A glutamate on one helix of the target, a tail assembly chaperone, is the most distinctive residue of this site: the CDR2 loop of the starting nanobody gathers around it, offering both backbone and side-chain hydrogen bonds. All structures and binding outcomes here are predictions from modelled interfaces, not measurements.

Target sequence: MSNSFTLDDIRDAAEAKYGSTEIVLGDGSVCRLLNPLRLKKEKRDQLMALQKEQGDEESDTEELLAKSLLLVAENQKYAKQLLKELDGDLTMLATVFEMFNSGAQVGEASPSQD

Starting nanobody: AVQLQASGGGFVQPGGSLRLSCAASGFTFSIFPVNWFRQAPGKEREFVSEITGLLGTTYYADSVKGRFTISRDNSKNTVYLQMNSLRAEDTATYYCAKPVGIIGIFKSNYYWGQGTQVTVSS

Predicted starting complex, target first:
């Protein structure tokens, strides 16, 4: 039995399992946040290093979240536009990451919500 | 400093119930997930449950699904674990924990609270 797959077939399968999170901006453009497993190794390493710096009280949570957004964004132009449209609303920025984490899970625990 | 204090443990019979509390401070509580872990004597610490910050999404280990319910009250900076239908194998020290960062795929490090003992014995 022989199976033949193109690079596009492989890409489509990876995208289906490790899909991105898409945020529609005010002008209709789309900010795409990539699953961390789809990032190049350099960006994955930077993201991991950044997360290890988080975790103290009164840390600059907004700065850390903004840096993380720029690292996971497919196109930084749209991530910067998203940050501008959020206009410093930390609750909204944190919600982006809750949605991102739901879509970026690596083969794990099912959520209990609908 | 990040502080997490678990409480509410105790001795119960099989089939009984307990409600654990985790009082949290020192971080922006409403945006970070909080986890429950447990450790039985001679075993490694294992995941029990998680609740995310604003969306409140919950996750459970298979061994506790349907019996345990995690919840949070952001106005009190507190996470709860309602444990029903307890079994002898649920006997453990229970810990609440906060991951160091918010990106879930890299959850290898946690800030840990002091644990509370749960003993289920007939």
């Amino acid at each position: 039995m022989s199976n033949s797959f193109t690079l596009d077939d492989i890409r489509d399968a990876a995208e289906a399992k490790y899909g991105s999170t898409e945020i529609v901006l005010g002008d209709g453009s789309v900010c795409r946040l990539l699953n961390p497993l789809r990032l190049k190794k350099e960006k994955r390493d930077q993201l991991m290093a950044l997360q290890k710096e988080q975790g103290d009280e009164e840390s600059d949570t907004e700065e850390l979240l903004a840096k993380s957004l720029l690292l996971v964004a497919e196109n930084q132009k749209y991530a910067k536009q998203l940050l501008k449209e959020l206009d410093g609303d930390l609750t909204m920025l944190a919600t982006v990451f809750e949605m991102f984490n739901s879509g970026a899970q690596v083969g794990e625990a099912s959520p209990s919500q609908d | 400093a990040v502080q997490l204090q678990a409480s509410g443990g105790g001795f119960v019979q099989p089939g009984g119930s307990l409600r654990l509390s985790c009082a949290a401070s020192g971080f922006t509580f409403s945006i970070f997930p909080v986890n429950w872990f447990r450790q039985a004597p001679g075993k490694e610490r294992e995941f029990v449950s998680e609740i995310t910050g604003l969306l409140g999404t919950t996750y459970y280990a298979d061994s506790v699904k349907g019996r345990f319910t995690i919840s949070r009250d952001n106005s009190k900076n507190t996470v709860y674990l309602q444990m029903n239908s307890l079994r002898a194998e649920d006997t453990a020290t229970y810990y609440c924990a906060k991951p160091v960062g918010i990106i879930g795929i890299f959850k290898s490090n946690y800030y840990w609270g002091q644990g509370t003992q749960v003993t289920v014995s007939s």

Numbering is sequential along each chain, not by an antibody scheme. The glutamate is target Glu98, held by binder Thr52, Gly53, Leu54 and Leu55. In CDR3, binder Ile102, Ile103, Ile105 and Phe106 cover a nonpolar target surface that includes Pro36, Leu47, Met48, Phe97 and Phe100. Each variant edits the running best binder, initially this one, and is ranked against it.

The first variant combines T28V, G53K and G101L. Binder Thr28 grazes target Thr61, the Gly53 backbone bonds to target Glu98, and Gly101 brushes target Gln51 and Gln54. The predicted outcome is a less stable complex. No reliable pose emerges, so crowding at the former glycines is only a possible cause.

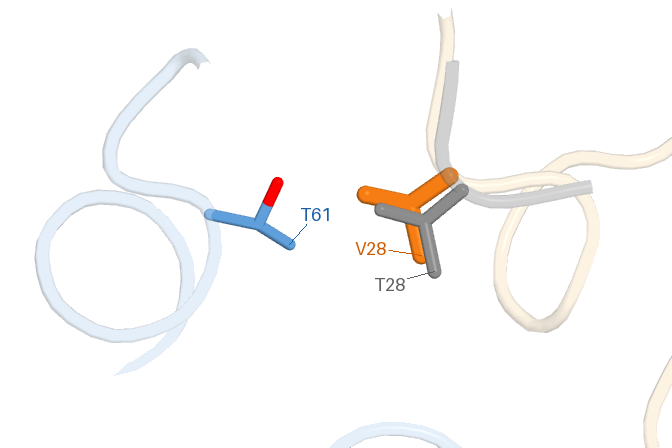
T28V near target Thr61, with the variant laid onto the earlier pose, the old side chain gray, the new one orange and the target blue. Each close-up shows one of several predicted models, with close polar atoms joined by dashes; the text follows the consensus of the predictions, so the two can differ.

L54V shortens a CDR2 residue that rests on target Thr91 and Ala94 and bonds through its backbone to Glu98. Taken alone, this variant may well bind more tightly than the running best, by prediction, and it is carried forward. Val54 keeps the bond and lies against target Thr91 and Glu98, while binder Ile31 gains target Leu90. The smaller side chain probably lets the loops settle against the helix.

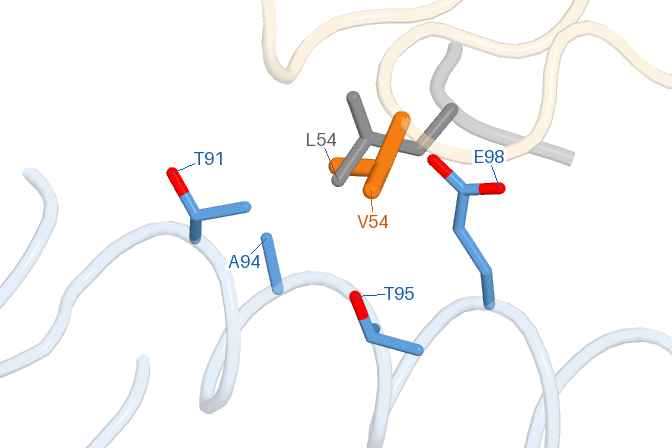
L54V beside target Thr91, Ala94, Thr95 and Glu98.

T28K and Y59L change binder Thr28, loosely near target Glu57, Glu58, Thr61 and Leu90, and Tyr59, which lies on target Pro111 and Ser112. In silico, the pair should leave affinity about the same, and the running best stands. Lys28 meets target Glu58 and Leu90, whereas Leu59 only skims the target, so a gain may offset a loss.

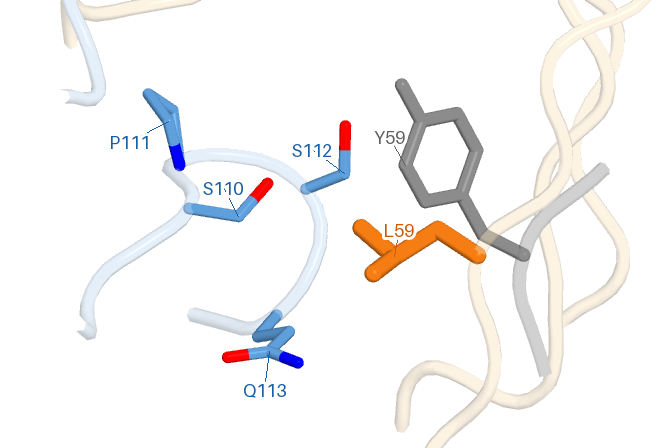
Y59L beside target Ser110, Pro111, Ser112 and Gln113.

F27N, I31F and F106L come together. Binder Phe27 hardly reaches target Asp56, Ile31 sits on target Leu90 and Ala94, and Phe106 covers target Pro36, Arg44, Leu47 and Met48. The edits weaken predicted binding. Phe31 keeps the same partners, but Leu106 gives up target Arg44 and Leu47. Poorer coverage of that patch is a plausible cause, though it is not isolated.

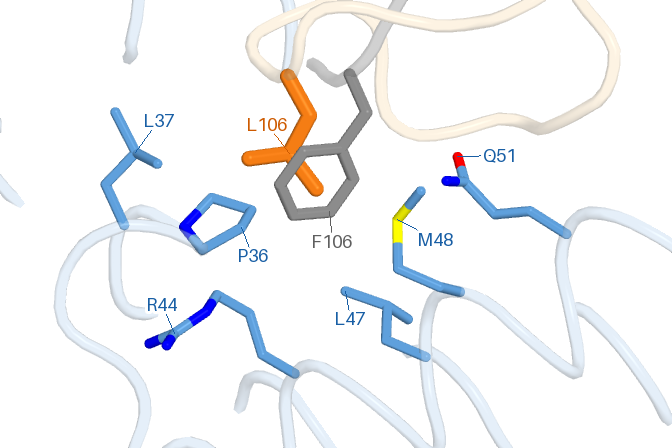
F106L among target Pro36, Arg44, Leu47 and Met48.

Y59D and I103Y replace the tyrosine on target Pro111 and Ser112 and the isoleucine on target Gln51 and Phe97. Their computed effect is to destabilize the complex. Asp59 has no lasting contact, and the pose shifts: the Tyr103 backbone bonds to target Asn101, while binder Ile102 and Gly104 lose their bonds to it. Tyrosine may be too bulky for the isoleucine's place.

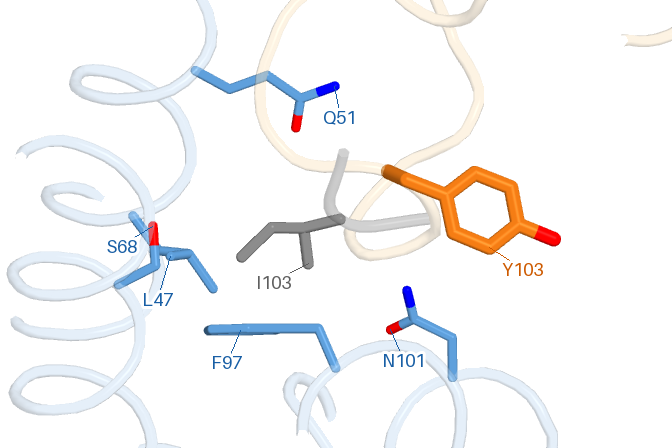
I103Y among target Leu47, Gln51, Phe97 and Asn101.

I105L alters a CDR3 residue in contact with target Pro36 and Ala104. Taken alone, the variant is expected to bind about as tightly as the running best, and it is not adopted. Leu105 retains target Pro36, suggesting that either branching pattern serves here.

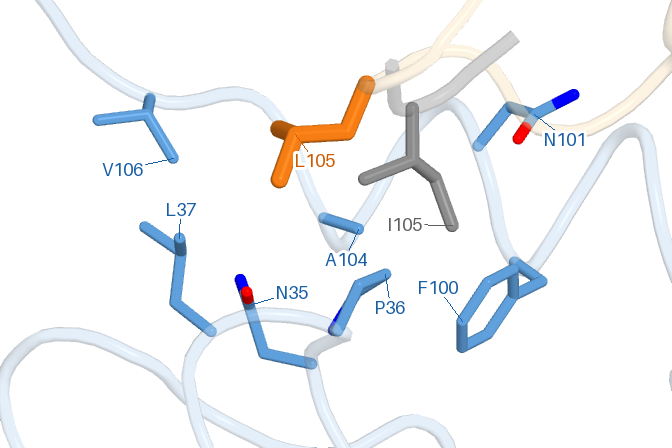
I105L near target Pro36, Phe100, Asn101 and Ala104.

V100E and G104T both fall in CDR3. In the running best, Val100 lightly touches target Gln51 through Gln54, and the Gly104 backbone bonds to target Asn101. In silico, the pair should raise affinity, and both edits are kept. Glu100 lies against target Lys52, Thr104 adds a side-chain hydrogen bond to target Asn101, and the binder's Ile102 backbone gains bonds to target Gln51 and Gln54. Complementary charge and added hydrogen bonding could each contribute.

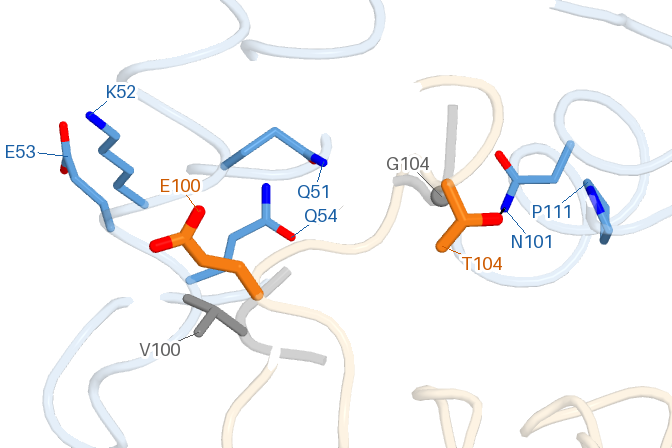
V100E and G104T with target Gln51, Lys52, Gln54 and Asn101.

G26L, L55K and I103D span all three loops. Binder Gly26 grazes target Gly55 and Glu57. Leu55 rests on target Thr95 and Glu98, and Ile103 on target Leu47, Phe97 and Phe100, with backbone bonds to Glu98 and Gln51 respectively. The edits greatly weaken predicted binding, and the variant cannot be placed with confidence. Putting charges where nonpolar side chains meet the target is a likely cost.

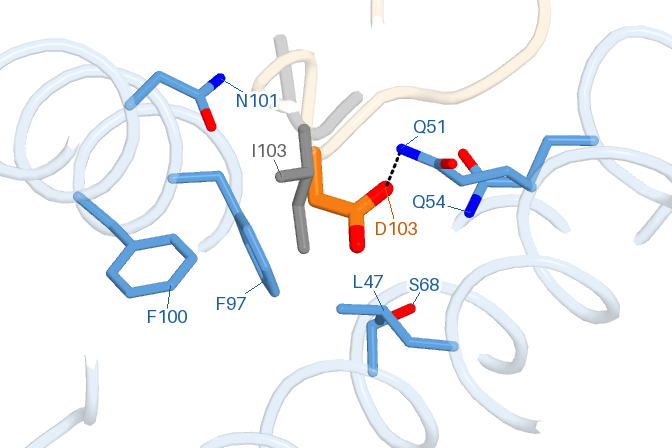
I103D among target Leu47, Gln51, Phe97 and Phe100.

Another variant joins G26K, P33Q and I105L. Binder Gly26 is loosely near target Gly55 and Glu57, Pro33 has no steady partner, and Ile105 spreads over target residues including Pro36, Phe100 and Asn101. The predicted outcome is a more stable complex, and this becomes the running best. Lys26 meets target Glu57, Leu105 keeps target Pro36, Phe100 and Asn101, and binder Phe32 gains target Gln54. Since I105L was neutral earlier, the new charge pairing is a reasonable explanation, although Gln33, still without a partner, could act indirectly.

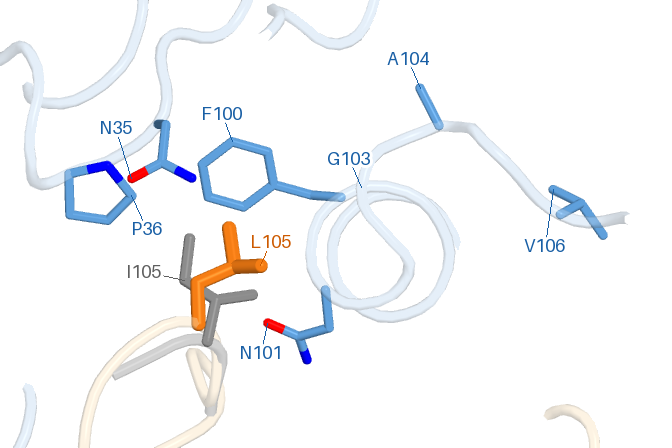
I105L with target Asn35, Pro36, Phe100 and Asn101.

I103V and F106P reduce two CDR3 side chains: Ile103, on target Leu47, Phe97 and Phe100, and Phe106, on target Pro36, Leu47 and Met48. As modelled, this variant may well bind less tightly than the running best. Val103 no longer reaches target Phe100, Pro106 meets only target Leu37, and the pose shifts. The smaller residues probably underfill the nonpolar surface, and proline may also reshape the loop.

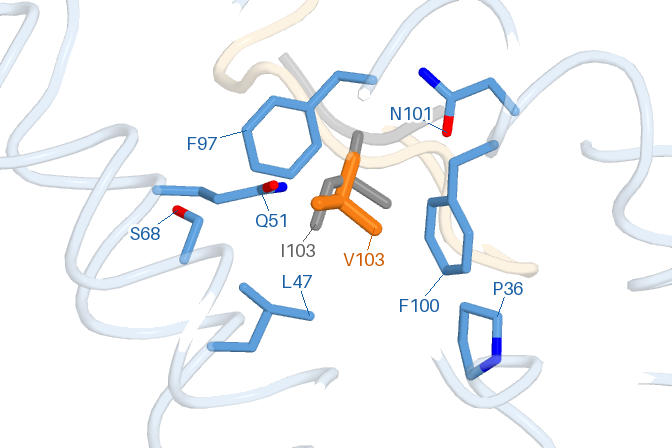
I103V among target Leu47, Gln51, Phe97 and Phe100.

G53H, Y59N and T104N affect Gly53, bonded to target Glu98, Tyr59, now without steady contact, and Thr104, bonded to target Asn101. In silico, they should lower affinity sharply. His53 presses on target Ala94 and Glu98 and bonds to the Ala94 backbone, but the backbone bond to Glu98 is gone. Asn104 lacks threonine's side-chain bond to target Asn101. Disturbing both polar anchors may explain the size of the drop.

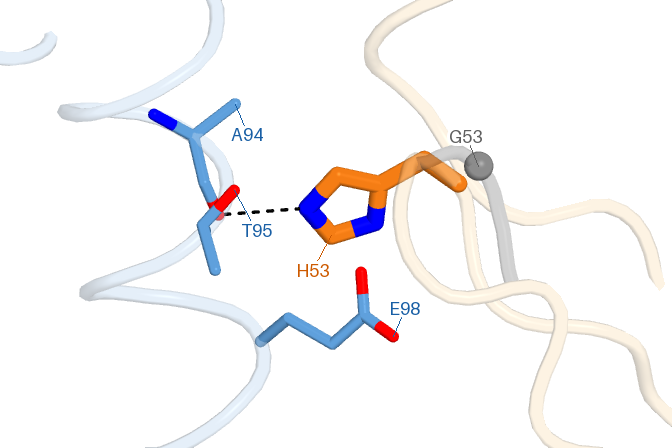
G53H beside target Ala94, Thr95 and Glu98.

K26G, E100Q and L105K replace the partners of target Glu57 and Lys52, along with the leucine on target Pro36, Phe100 and Asn101. Together they weaken predicted binding. Gly26 only brushes target Glu57, and Gln100 stays on target Lys52 without a charge. Lys105 bonds to the target backbone at Phe100, Gly103 and Ala104, but this apparently does not repay the lost charge pairing or the cost of partly burying a lysine.

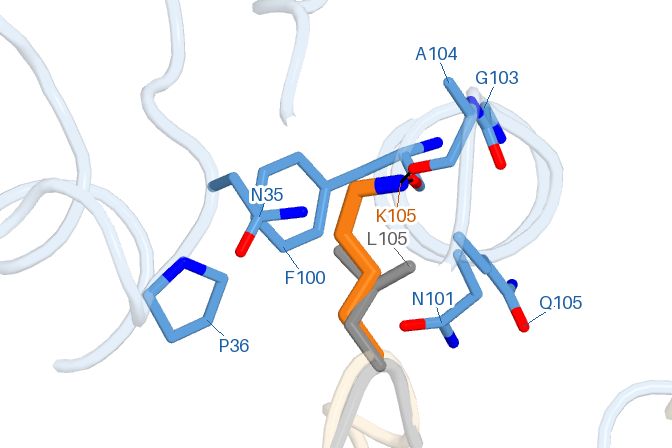
L105K with target Pro36, Phe100, Gly103 and Ala104.

F32T removes a CDR1 ring that lies against target Gln54 and Thr61. The computed outcome is a destabilized complex. Thr32 makes no lasting contact, probably because it is too short to span the gap. As the only edit, it ties the loss directly to this position.

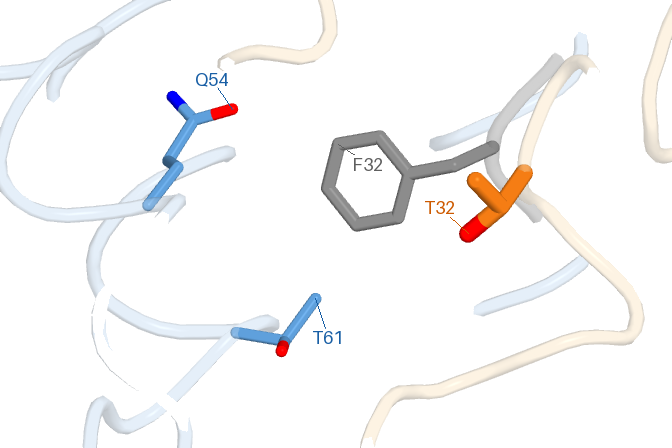
F32T beside target Gln54 and Thr61.

T28L, E100L and L105F change Thr28, now hydrogen-bonded to target Thr61, Glu100, on target Lys52, and Leu105, on target Pro36, Phe100 and Asn101. The variant is expected to bind less tightly than the running best. Phe105 extends to target Leu47 and Ala104, but Leu28 trades its bond for contact with target Glu58, and Leu100 offers target Lys52 no charge. Extra nonpolar contact seems not to replace matched polar interactions.

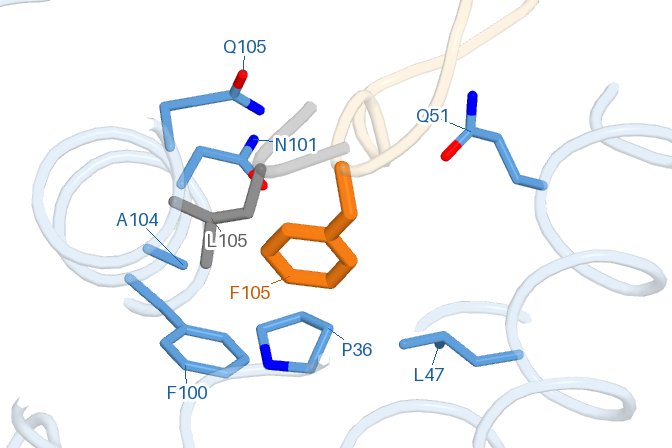
L105F among target Pro36, Leu47, Phe100 and Asn101.

I103N and L105D make polar the binder residues that together cover target Pro36, Leu47, Phe97, Phe100 and Asn101. In silico, affinity should fall steeply. Asn103 keeps its backbone bond to target Gln51 but rests only on Phe100, and Asp105 touches only target Ala104. These side chains are costly to strip of water and probably gain little from so nonpolar a surface.

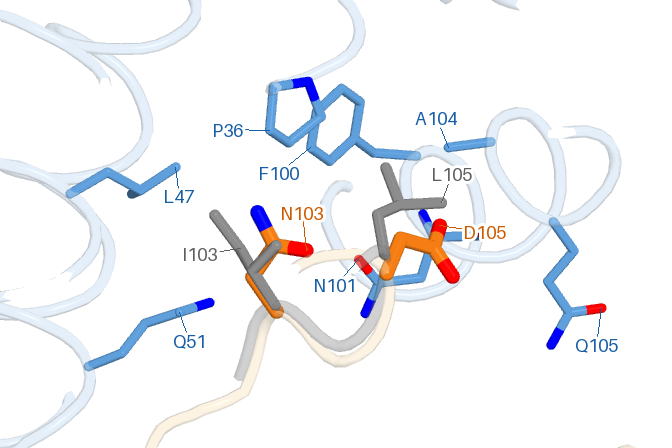
I103N and L105D with target Pro36, Leu47, Phe100 and Ala104.

I31L, F32S and Y59V alter Ile31, on target Leu90 and Ala94, Phe32, on target Gln54 and Thr61, and the unengaged Tyr59. They greatly weaken modelled binding. Leu31 keeps only target Leu90, neither Ser32 nor Val59 holds a contact, and the pose shifts. Loss of the ring agrees with F32T, and the other edits may deepen the effect.

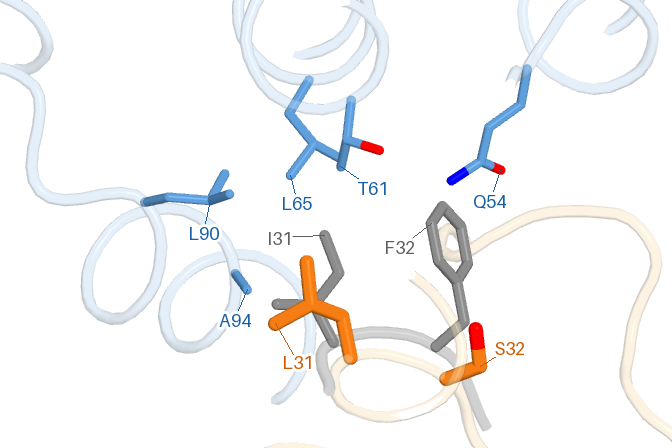
I31L and F32S with target Gln54, Thr61, Leu90 and Ala94.

K26I and L105Y replace the lysine on target Glu57 and the leucine on target Pro36, Phe100 and Asn101. The predicted outcome is a far less stable complex. The pose shifts, Ile26 has no steady partner, and Tyr105 lies on target Pro36, Leu37 and Ala104, away from Phe100 and Asn101. Both the lost charge pairing and a poorly fitting phenol may contribute.

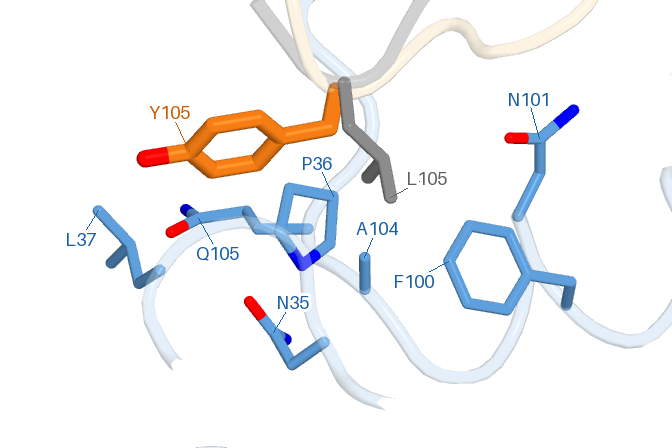
L105Y among target Pro36, Leu37, Phe100 and Ala104.

The best design overall carries G26K, P33Q, L54V, V100E, G104T and I105L. It ranks far above the start in predicted binding, and its interface is modelled with confidence.

Final sequence: AVQLQASGGGFVQPGGSLRLSCAASKFTFSIFQVNWFRQAPGKEREFVSEITGVLGTTYYADSVKGRFTISRDNSKNTVYLQMNSLRAEDTATYYCAKPEGIITLFKSNYYWGQGTQVTVSS

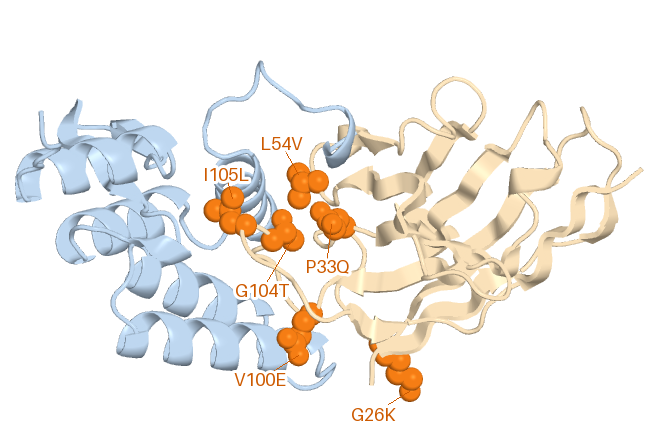
The whole final complex, with the target pale blue, the binder pale orange and side chains that differ from the start as orange spheres.

The predictions favor a nonpolar CDR3 core, with binder Ile102, Ile103, leucine or isoleucine at 105, and Phe106 covering target Pro36, Leu47, Met48, Leu65, Phe97 and Phe100. They also favor polar anchors beside it: binder Thr52, Gly53, a compact Val54 and Leu55 around target Glu98, and the hydroxyl of binder Thr104 on target Asn101. In CDR1, Ile31 covers target Leu90 and Ala94, and the Phe32 ring reaches target Gln54 and Thr61. Opposite charges complete the interface, binder Lys26 with target Glu57 and binder Glu100 with target Lys52.

Only the preferences at binder positions 32 and 54, and the tolerance at 105, rest on single edits; the rest are inferred from combinations or modelled contacts. With that limit, the predictions argue against bulk at 53, small residues at 32 or 106, polar, charged or aromatic replacements at 103 and 105, and removing the charges at 26 and 100.